# Designing a minibinder against a PorT family protein

The target is a PorT family protein from Bacteroidota.

Target sequence: MPERKVLLWLLFLSFVPFQMKAQAFTGGLLGGLSVNQIDGDEYAGYDKAGIVFGGWVRTNTTGPFQVQGEIRYFGKGAGNRANPDQPDRYYRVRLRYIEVPVLLRYTVSSRIPLGLGLSAGYLAEAKEDLTGDGYIDPVRKFRRLELAGQATAGYDFSSHITGEIRFSYSLIPVRDHPGGQTFLGNLGQYNNNLSFCILYMLGGRR

Starting binder sequence: SEKIQAIIDLLEALLIAAEIIIRILEALLKVLKEEKKKKGDDDDDDDEDIEVLEFVIDLLKDMMPKLEKLKAEAQAQQQQQ

The predicted pose of the binder on its target:
Amino acid sequence: MPERKVLLWLLFLSFVPFQMKAQAFTGGLLGGLSVNQIDGDEYAGYDKAGIVFGGWVRTNTTGPFQVQGEIRYFGKGAGNRANPDQPDRYYRVRLRYIEVPVLLRYTVSSRIPLGLGLSAGYLAEAKEDLTGDGYIDPVRKFRRLELAGQATAGYDFSSHITGEIRFSYSLIPVRDHPGGQTFLGNLGQYNNNLSFCILYMLGGRR
Amino acid sequence: SEKIQAIIDLLEALLIAAEIIIRILEALLKVLKEEKKKKGDDDDDDDEDIEVLEFVIDLLKDMMPKLEKLKAEAQAQQQQQ
């Protein structure tokens, strides 16, 4: 079920470049690691690792600003470290997203790209392990849609290789607060993610 | 001046970004509406997702002509210099 919706979304997204004005742009790949938490879940700390990989395209504008779109897999979630003093406090959540960020990009001092933007994400899989006996479907469902803010800072190691530190935080809840909710009192749970990525430019040199 | 040109460049980039975001969200909205029509009312979460997407899309569409106007005003001011 979720796989079909992701495939349909990816199919429709493949037509977005044809719907835009003709633009000269470059493209590439990205890959990296994430550390993740879910704000509002009673636990704190980036205790869940994940992987990030995907592709990006970037406008070749004449000014100092570029627009970059990405399609990426992003492993998110939360965890509680095993604690010998409290061994019965086990908690793991694994959330697997397909995301499409759009970033406004500006390079400072010729080598330091900064980015701000928004992403739409689709939750392809959610699993939860509250006992240590393995991942099962969550008792309380996670929202399929994620809208998140994005902030990035990086370093251009060469004309083709950039390293980036990236921050992502959900703008709407990914799961409702436990218990009854009102539209004014919904505090919810939110993804809070850091990632460390390498971006590689494909194709011709400049 | 160089400051006015930077403002023009920023506004152009914001317009490009907004257009891309709108199209991405419209594609997702289309998928969610087609799946809801096929399944009926089997999940209240889909209704909320559709409402959020529609709100954000409308907000962005309302912002775009304001950004175009600001760009045009900046371009006019630059031509006076």

All structures and all shifts in binding described here are computed predictions, untested by experiment.

## Helix 2 of the binder

Trial 1. What does D49S, which trades a charged side chain in helix 2 for a small neutral one, do to the starting design?

Result: Predicted binding is reduced. Binder Asp49 lies against target Arg143 and Leu145 and forms a salt bridge with the arginine. Serine still touches Leu145 but offers Arg143 only a hydrogen bond, so the lost charge pairing is a likely cause. The starting design remains the parent sequence, on which the next trial builds.

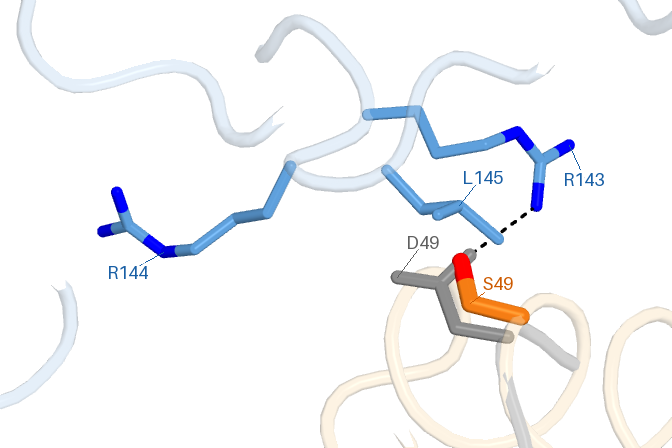
D49S beside target Arg143, Arg144 and Leu145, with the old side chain in gray, the new one in orange and target residues in blue. Throughout, dashed lines are the polar contacts of just the one model drawn; a bond that most other predictions lack is treated as absent in the text.

Trial 2. How does L70M, farther along helix 2, fare?

Result: It ranks about level with the parent sequence and is not kept. Neither leucine nor methionine makes lasting contact with the target from this position.

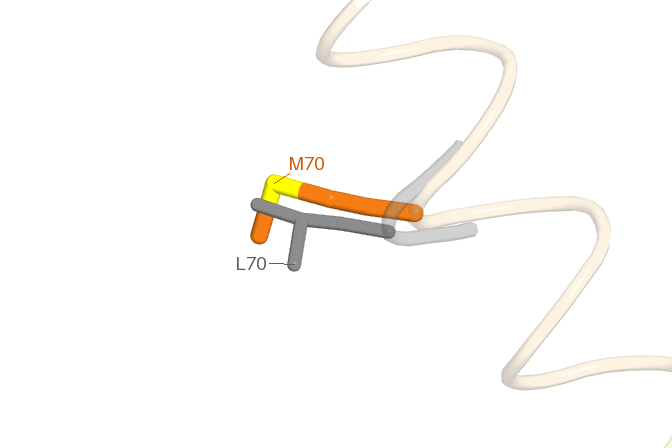
L70M, with no target residue near enough to be drawn.

## The edges of the interface

Trial 3. What follows from A6L, a larger side chain near the start of helix 1?

Result: The replacement is predicted to boost binding. Binder Ala6 only grazes target Phe65, whereas leucine settles against both Pro64 and Phe65. Covering these nonpolar rings probably accounts for the gain. Binder Asp9 also picks up a contact with target Thr62. A6L joins the parent sequence.

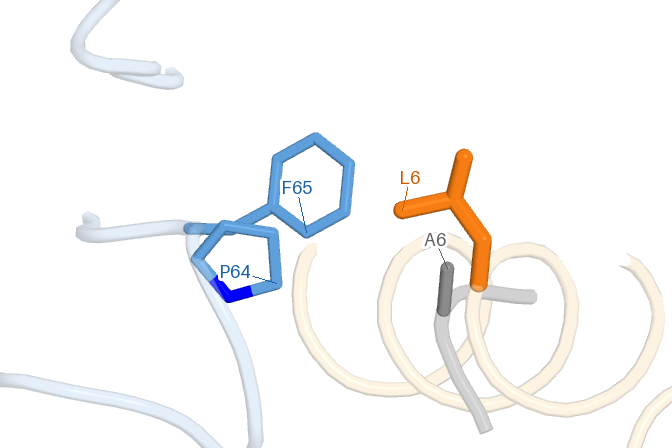
A6L beside target Pro64 and Phe65.

Trial 4. What happens when E48Y/D62M replaces two acidic residues in helix 2?

Result: The pair is expected to enhance affinity, and both replacements are carried forward. Binder Glu48 forms a salt bridge with target Arg143, while Tyr48 rests against that residue, as aromatic rings often do with arginine. Position 62 has no stable target contact before or after. Elsewhere, binder Glu35 gains a hydrogen bond to target Tyr122, and binder Arg23 loses some packing. Tyrosine is the more obvious candidate, but neither replacement is tested alone, so neither can take the credit.

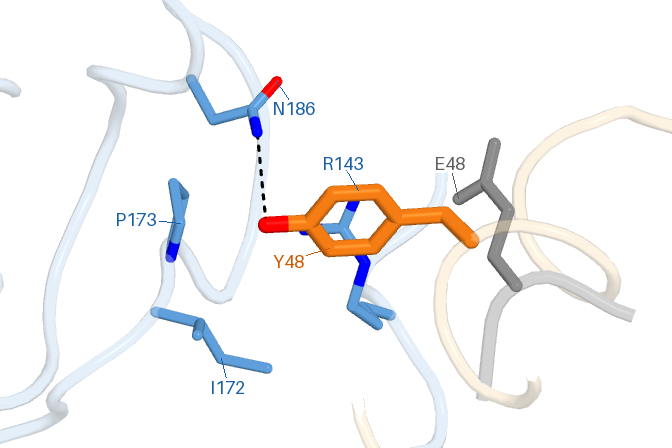
E48Y with target Arg143, Ile172, Pro173 and Asn186.

## Helix 1 and the connecting loop

Trial 5. What is the effect of I21T, a smaller, more polar residue midway along helix 1?

Result: Predicted binding is essentially unchanged. Binder Ile21 sits against target Val102, while threonine only brushes Val102 and Leu118. Binder Ile16 gains a contact with target Phe18. Close packing at position 21 appears dispensable, though the parent sequence keeps isoleucine.

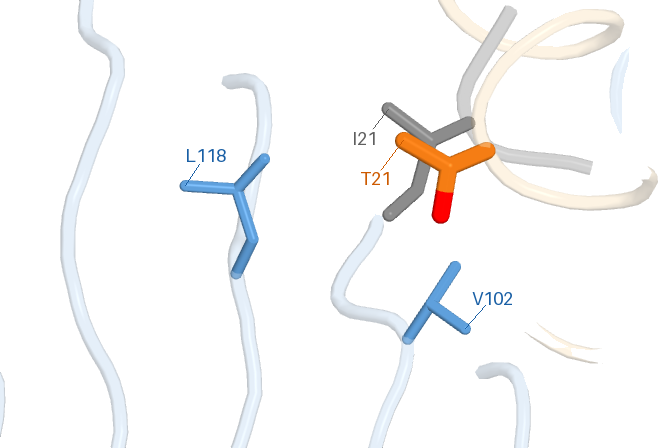
I21T beside target Val102 and Leu118.

Trial 6. How does the design respond to D9S, early in helix 1?

Result: The replacement is predicted to be harmless, with no clear benefit. Binder Asp9 hydrogen-bonds to target Thr62 and lies along the stretch from Thr62 to Phe65, which serine hardly reaches. New packing elsewhere, including binder Ile24 against target Leu13, may offset the loss. Asp9 stays.

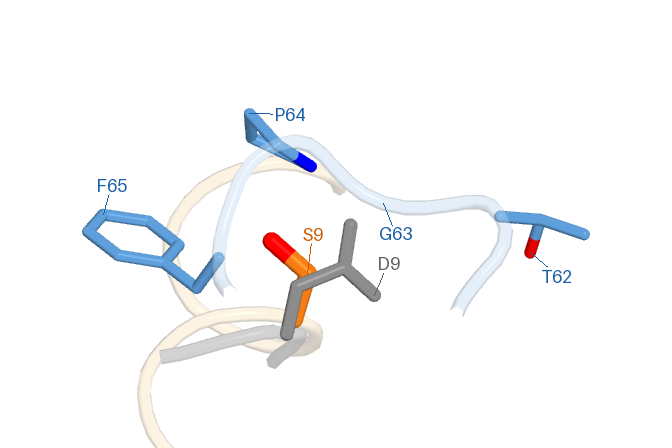
D9S with target Thr62, Gly63, Pro64 and Phe65.

Trial 7. What does A13I, a branched side chain one turn farther along, do?

Result: It is predicted to diminish binding sharply and is dropped. Binder Ala13 nestles against target Phe65. With isoleucine, the binder cannot be placed reliably on the target, so there are no new contacts to read. A plausible inference is that the helix lies too close to the target here to admit the extra bulk.

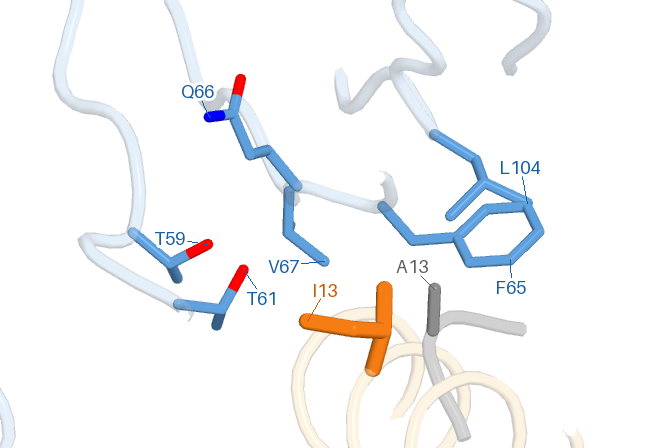
A13I with target Thr59, Thr61, Phe65, Gln66, Val67 and Leu104.

Trial 8. What comes of D43E, which lengthens an acidic side chain in the binder's loop?

Result: The ranking hardly moves, and Asp43 is retained. Its salt bridge with target Lys141 disappears, and glutamate finds no regular partner. This suggests that the pairing contributes little, as is common for salt bridges on flexible loops.

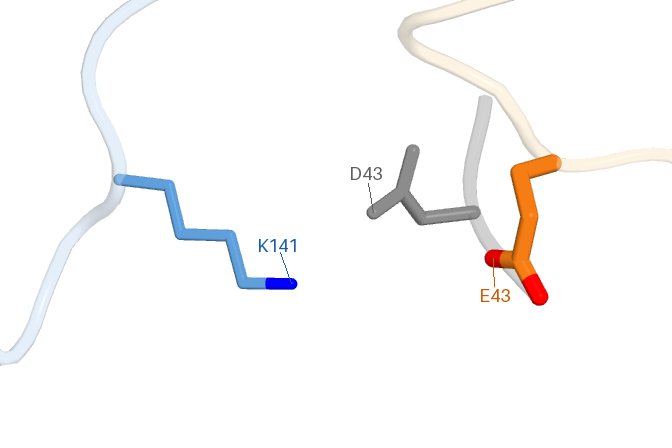
D43E near target Lys141.

## The face toward the target's strands

Trial 9. Where does I20M, a longer and more flexible side chain in helix 1, rank?

Result: It ranks higher and enters the parent sequence. Binder Ile20 contacts target Phe18 and Val102. Methionine gives up Phe18, keeps Val102 and reaches Phe25, Val67 and the target's own Met20. Its unbranched chain probably fits this hydrophobic cluster more fully. Nearby, binder Glu19 gains contact with target Met20, and the backbone of binder Ile24 forms a hydrogen bond with target Trp9.

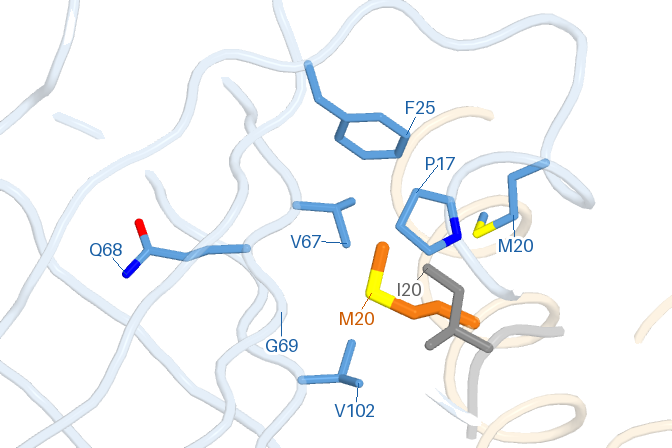
I20M among target Pro17, Met20, Phe25, Val67, Gln68, Gly69 and Val102.

Trial 10. What happens when L25F puts an aromatic ring on helix 1?

Result: Expected affinity stays about the same. Binder Leu25 just skims target Ala120 and Leu147, while phenylalanine presses against both and against Leu118. The contacts do not explain why this fuller packing brings no gain. Leu25 remains.

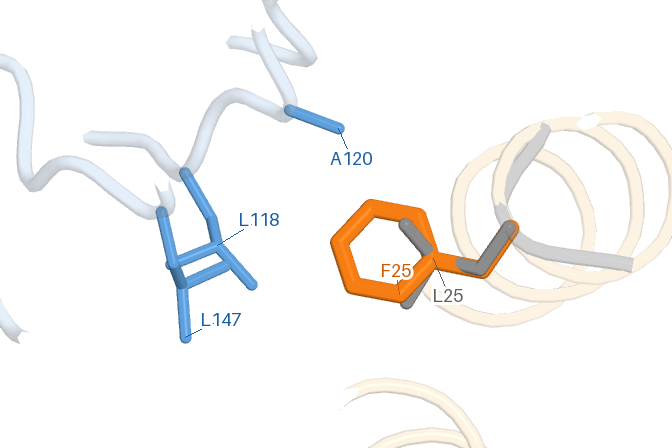
L25F beside target Leu118, Ala120 and Leu147.

Trial 11. How does I16K/Y48D, which adds a charge to each helix, fare?

Result: The pair is predicted to be harmful and is set aside. Binder Ile16 touches target Gln23 and Val67, but lysine keeps only Gln23. At position 48, aspartate scarcely reaches target Arg143, despite its complementary charge, and the packing supplied by tyrosine is lost. Either loss, or both, could be responsible.

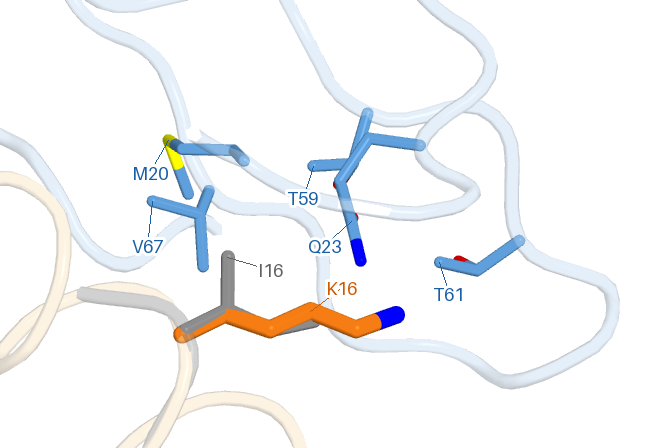
I16K with target Met20, Gln23, Thr59, Thr61 and Val67.

Trial 12. What does I21T do now that methionine occupies binder position 20?

Result: Predicted binding is again about the same, and Ile21 stays. Here the isoleucine contacts both target Val102 and Leu118, whereas threonine keeps just a faint touch on Val102. Binder Ile16 gains a contact with target Thr59. Agreement across two backgrounds strengthens the inference that position 21 tolerates a smaller side chain.

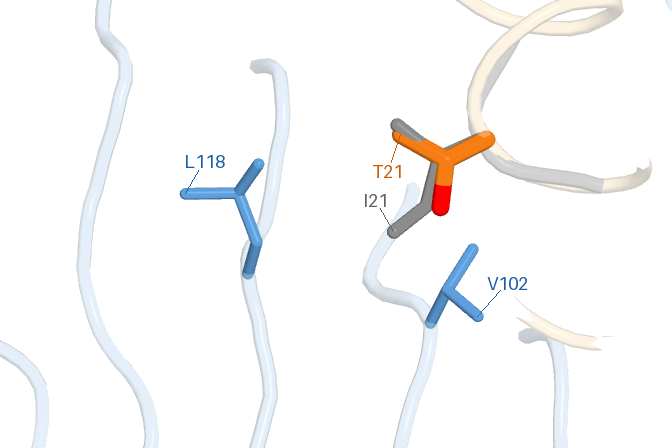
I21T with target Val102 and Leu118.

Trial 13. What is the outcome of A17K/F55I, with one replacement in each helix?

Result: The variant ranks far lower and is discarded. In the parent sequence, binder Ala17 sits against target Val67, and binder Phe55 has no persistent target contact. The variant yields no trustworthy bound arrangement. Forcing a long, charged lysine against a nonpolar strand is the likelier cause, although an effect of F55I on the binder's fold cannot be excluded.

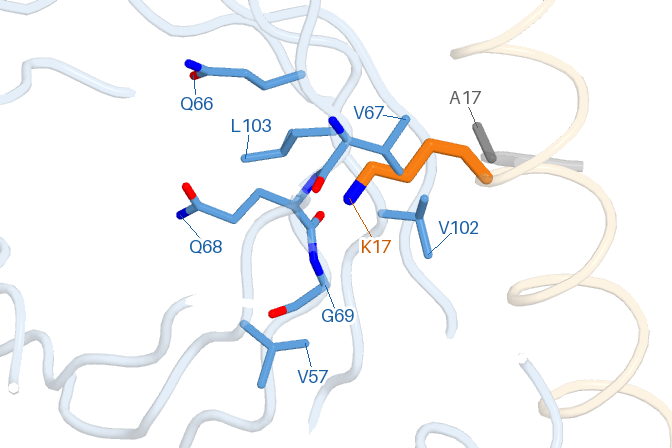
A17K laid onto the parent sequence's pose, with nearby target residues including Val57, Val67 and Val102.

## The patch around target Arg143 and Leu145

Trial 14. What happens when L28V/D49S shortens a side chain in each helix?

Result: The pair is predicted to be roughly neutral and is not adopted. Binder Leu28 leans on target Trp9, while valine leaves it and lightly touches target Ala120 and Leu145. Binder Ser49 keeps the packing on Leu145 but loses aspartate's salt bridge to target Arg143 and its hydrogen bond to the Leu145 backbone. The binder shifts on the target, and its Asp45 now pairs with Arg143, which may compensate.

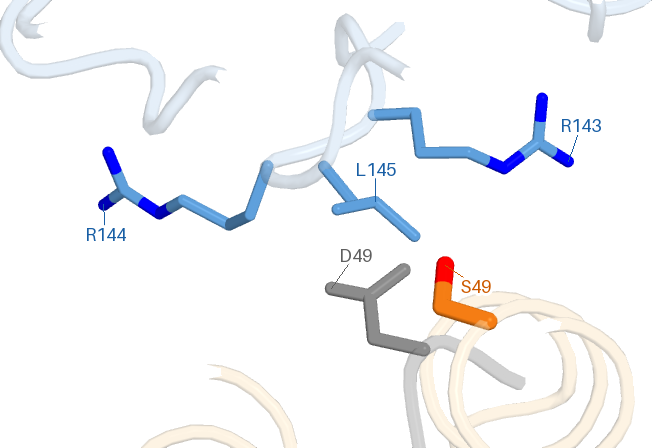
D49S, as part of L28V/D49S, with target Arg143, Arg144 and Leu145.

Trial 15. How does D49S alone fare in the current parent sequence?

Result: Predicted binding holds about steady, so Asp49 remains. Serine again keeps only the contact with target Leu145, and binder Asp45 again forms a salt bridge with target Arg143, though it also nears the like-charged target Asp176. No substitute bridge appears in trial 1, which may explain why the same replacement ranks lower there.

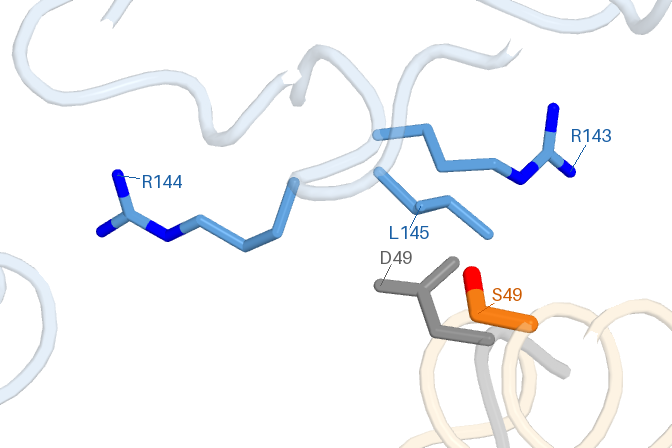
D49S alone, with target Arg143, Arg144 and Leu145.

## The whole interface

The best design carries A6L/I20M/E48Y/D62M. It ranks far higher than the starting design, and its interface is predicted with confidence.

Final binder sequence: SEKIQLIIDLLEALLIAAEMIIRILEALLKVLKEEKKKKGDDDDDDDYDIEVLEFVIDLLKMMMPKLEKLKAEAQAQQQQQ

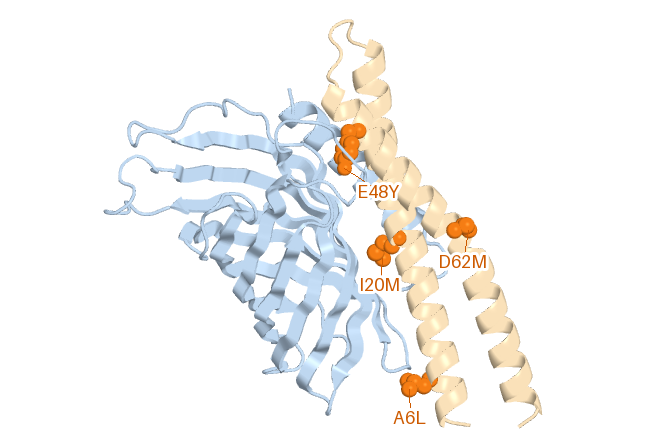
The final complex, with the target in pale blue, the binder in pale orange and the side chains that differ from the start as orange spheres.

The predictions favor a largely hydrophobic face on helix 1, with side chains sized to their sites. Leucine at binder position 6 covers target Pro64 and Phe65, and flexible methionine at position 20 reaches the cluster around target Phe25, Val67 and Val102. Binder Ile24 and Val31 contact the target helix around Trp9, although no trial tests them. On helix 2, the predictions favor Tyr48 against target Arg143, introduced together with binder Met62. They also appear to favor an acidic partner for that arginine, supplied by binder Asp49 or Asp45.

Binder positions 9, 21, 25, 43 and 70 accept the replacements tried without a predicted gain. The predictions argue against bulk at position 13 and, less certainly because the replacements come in pairs, against lysine at 16 or 17 and aspartate at 48. Where helix 1 meets target Phe65 and Val67, they favor a nonpolar residue at binder position 16 and small alanines at 13 and 17.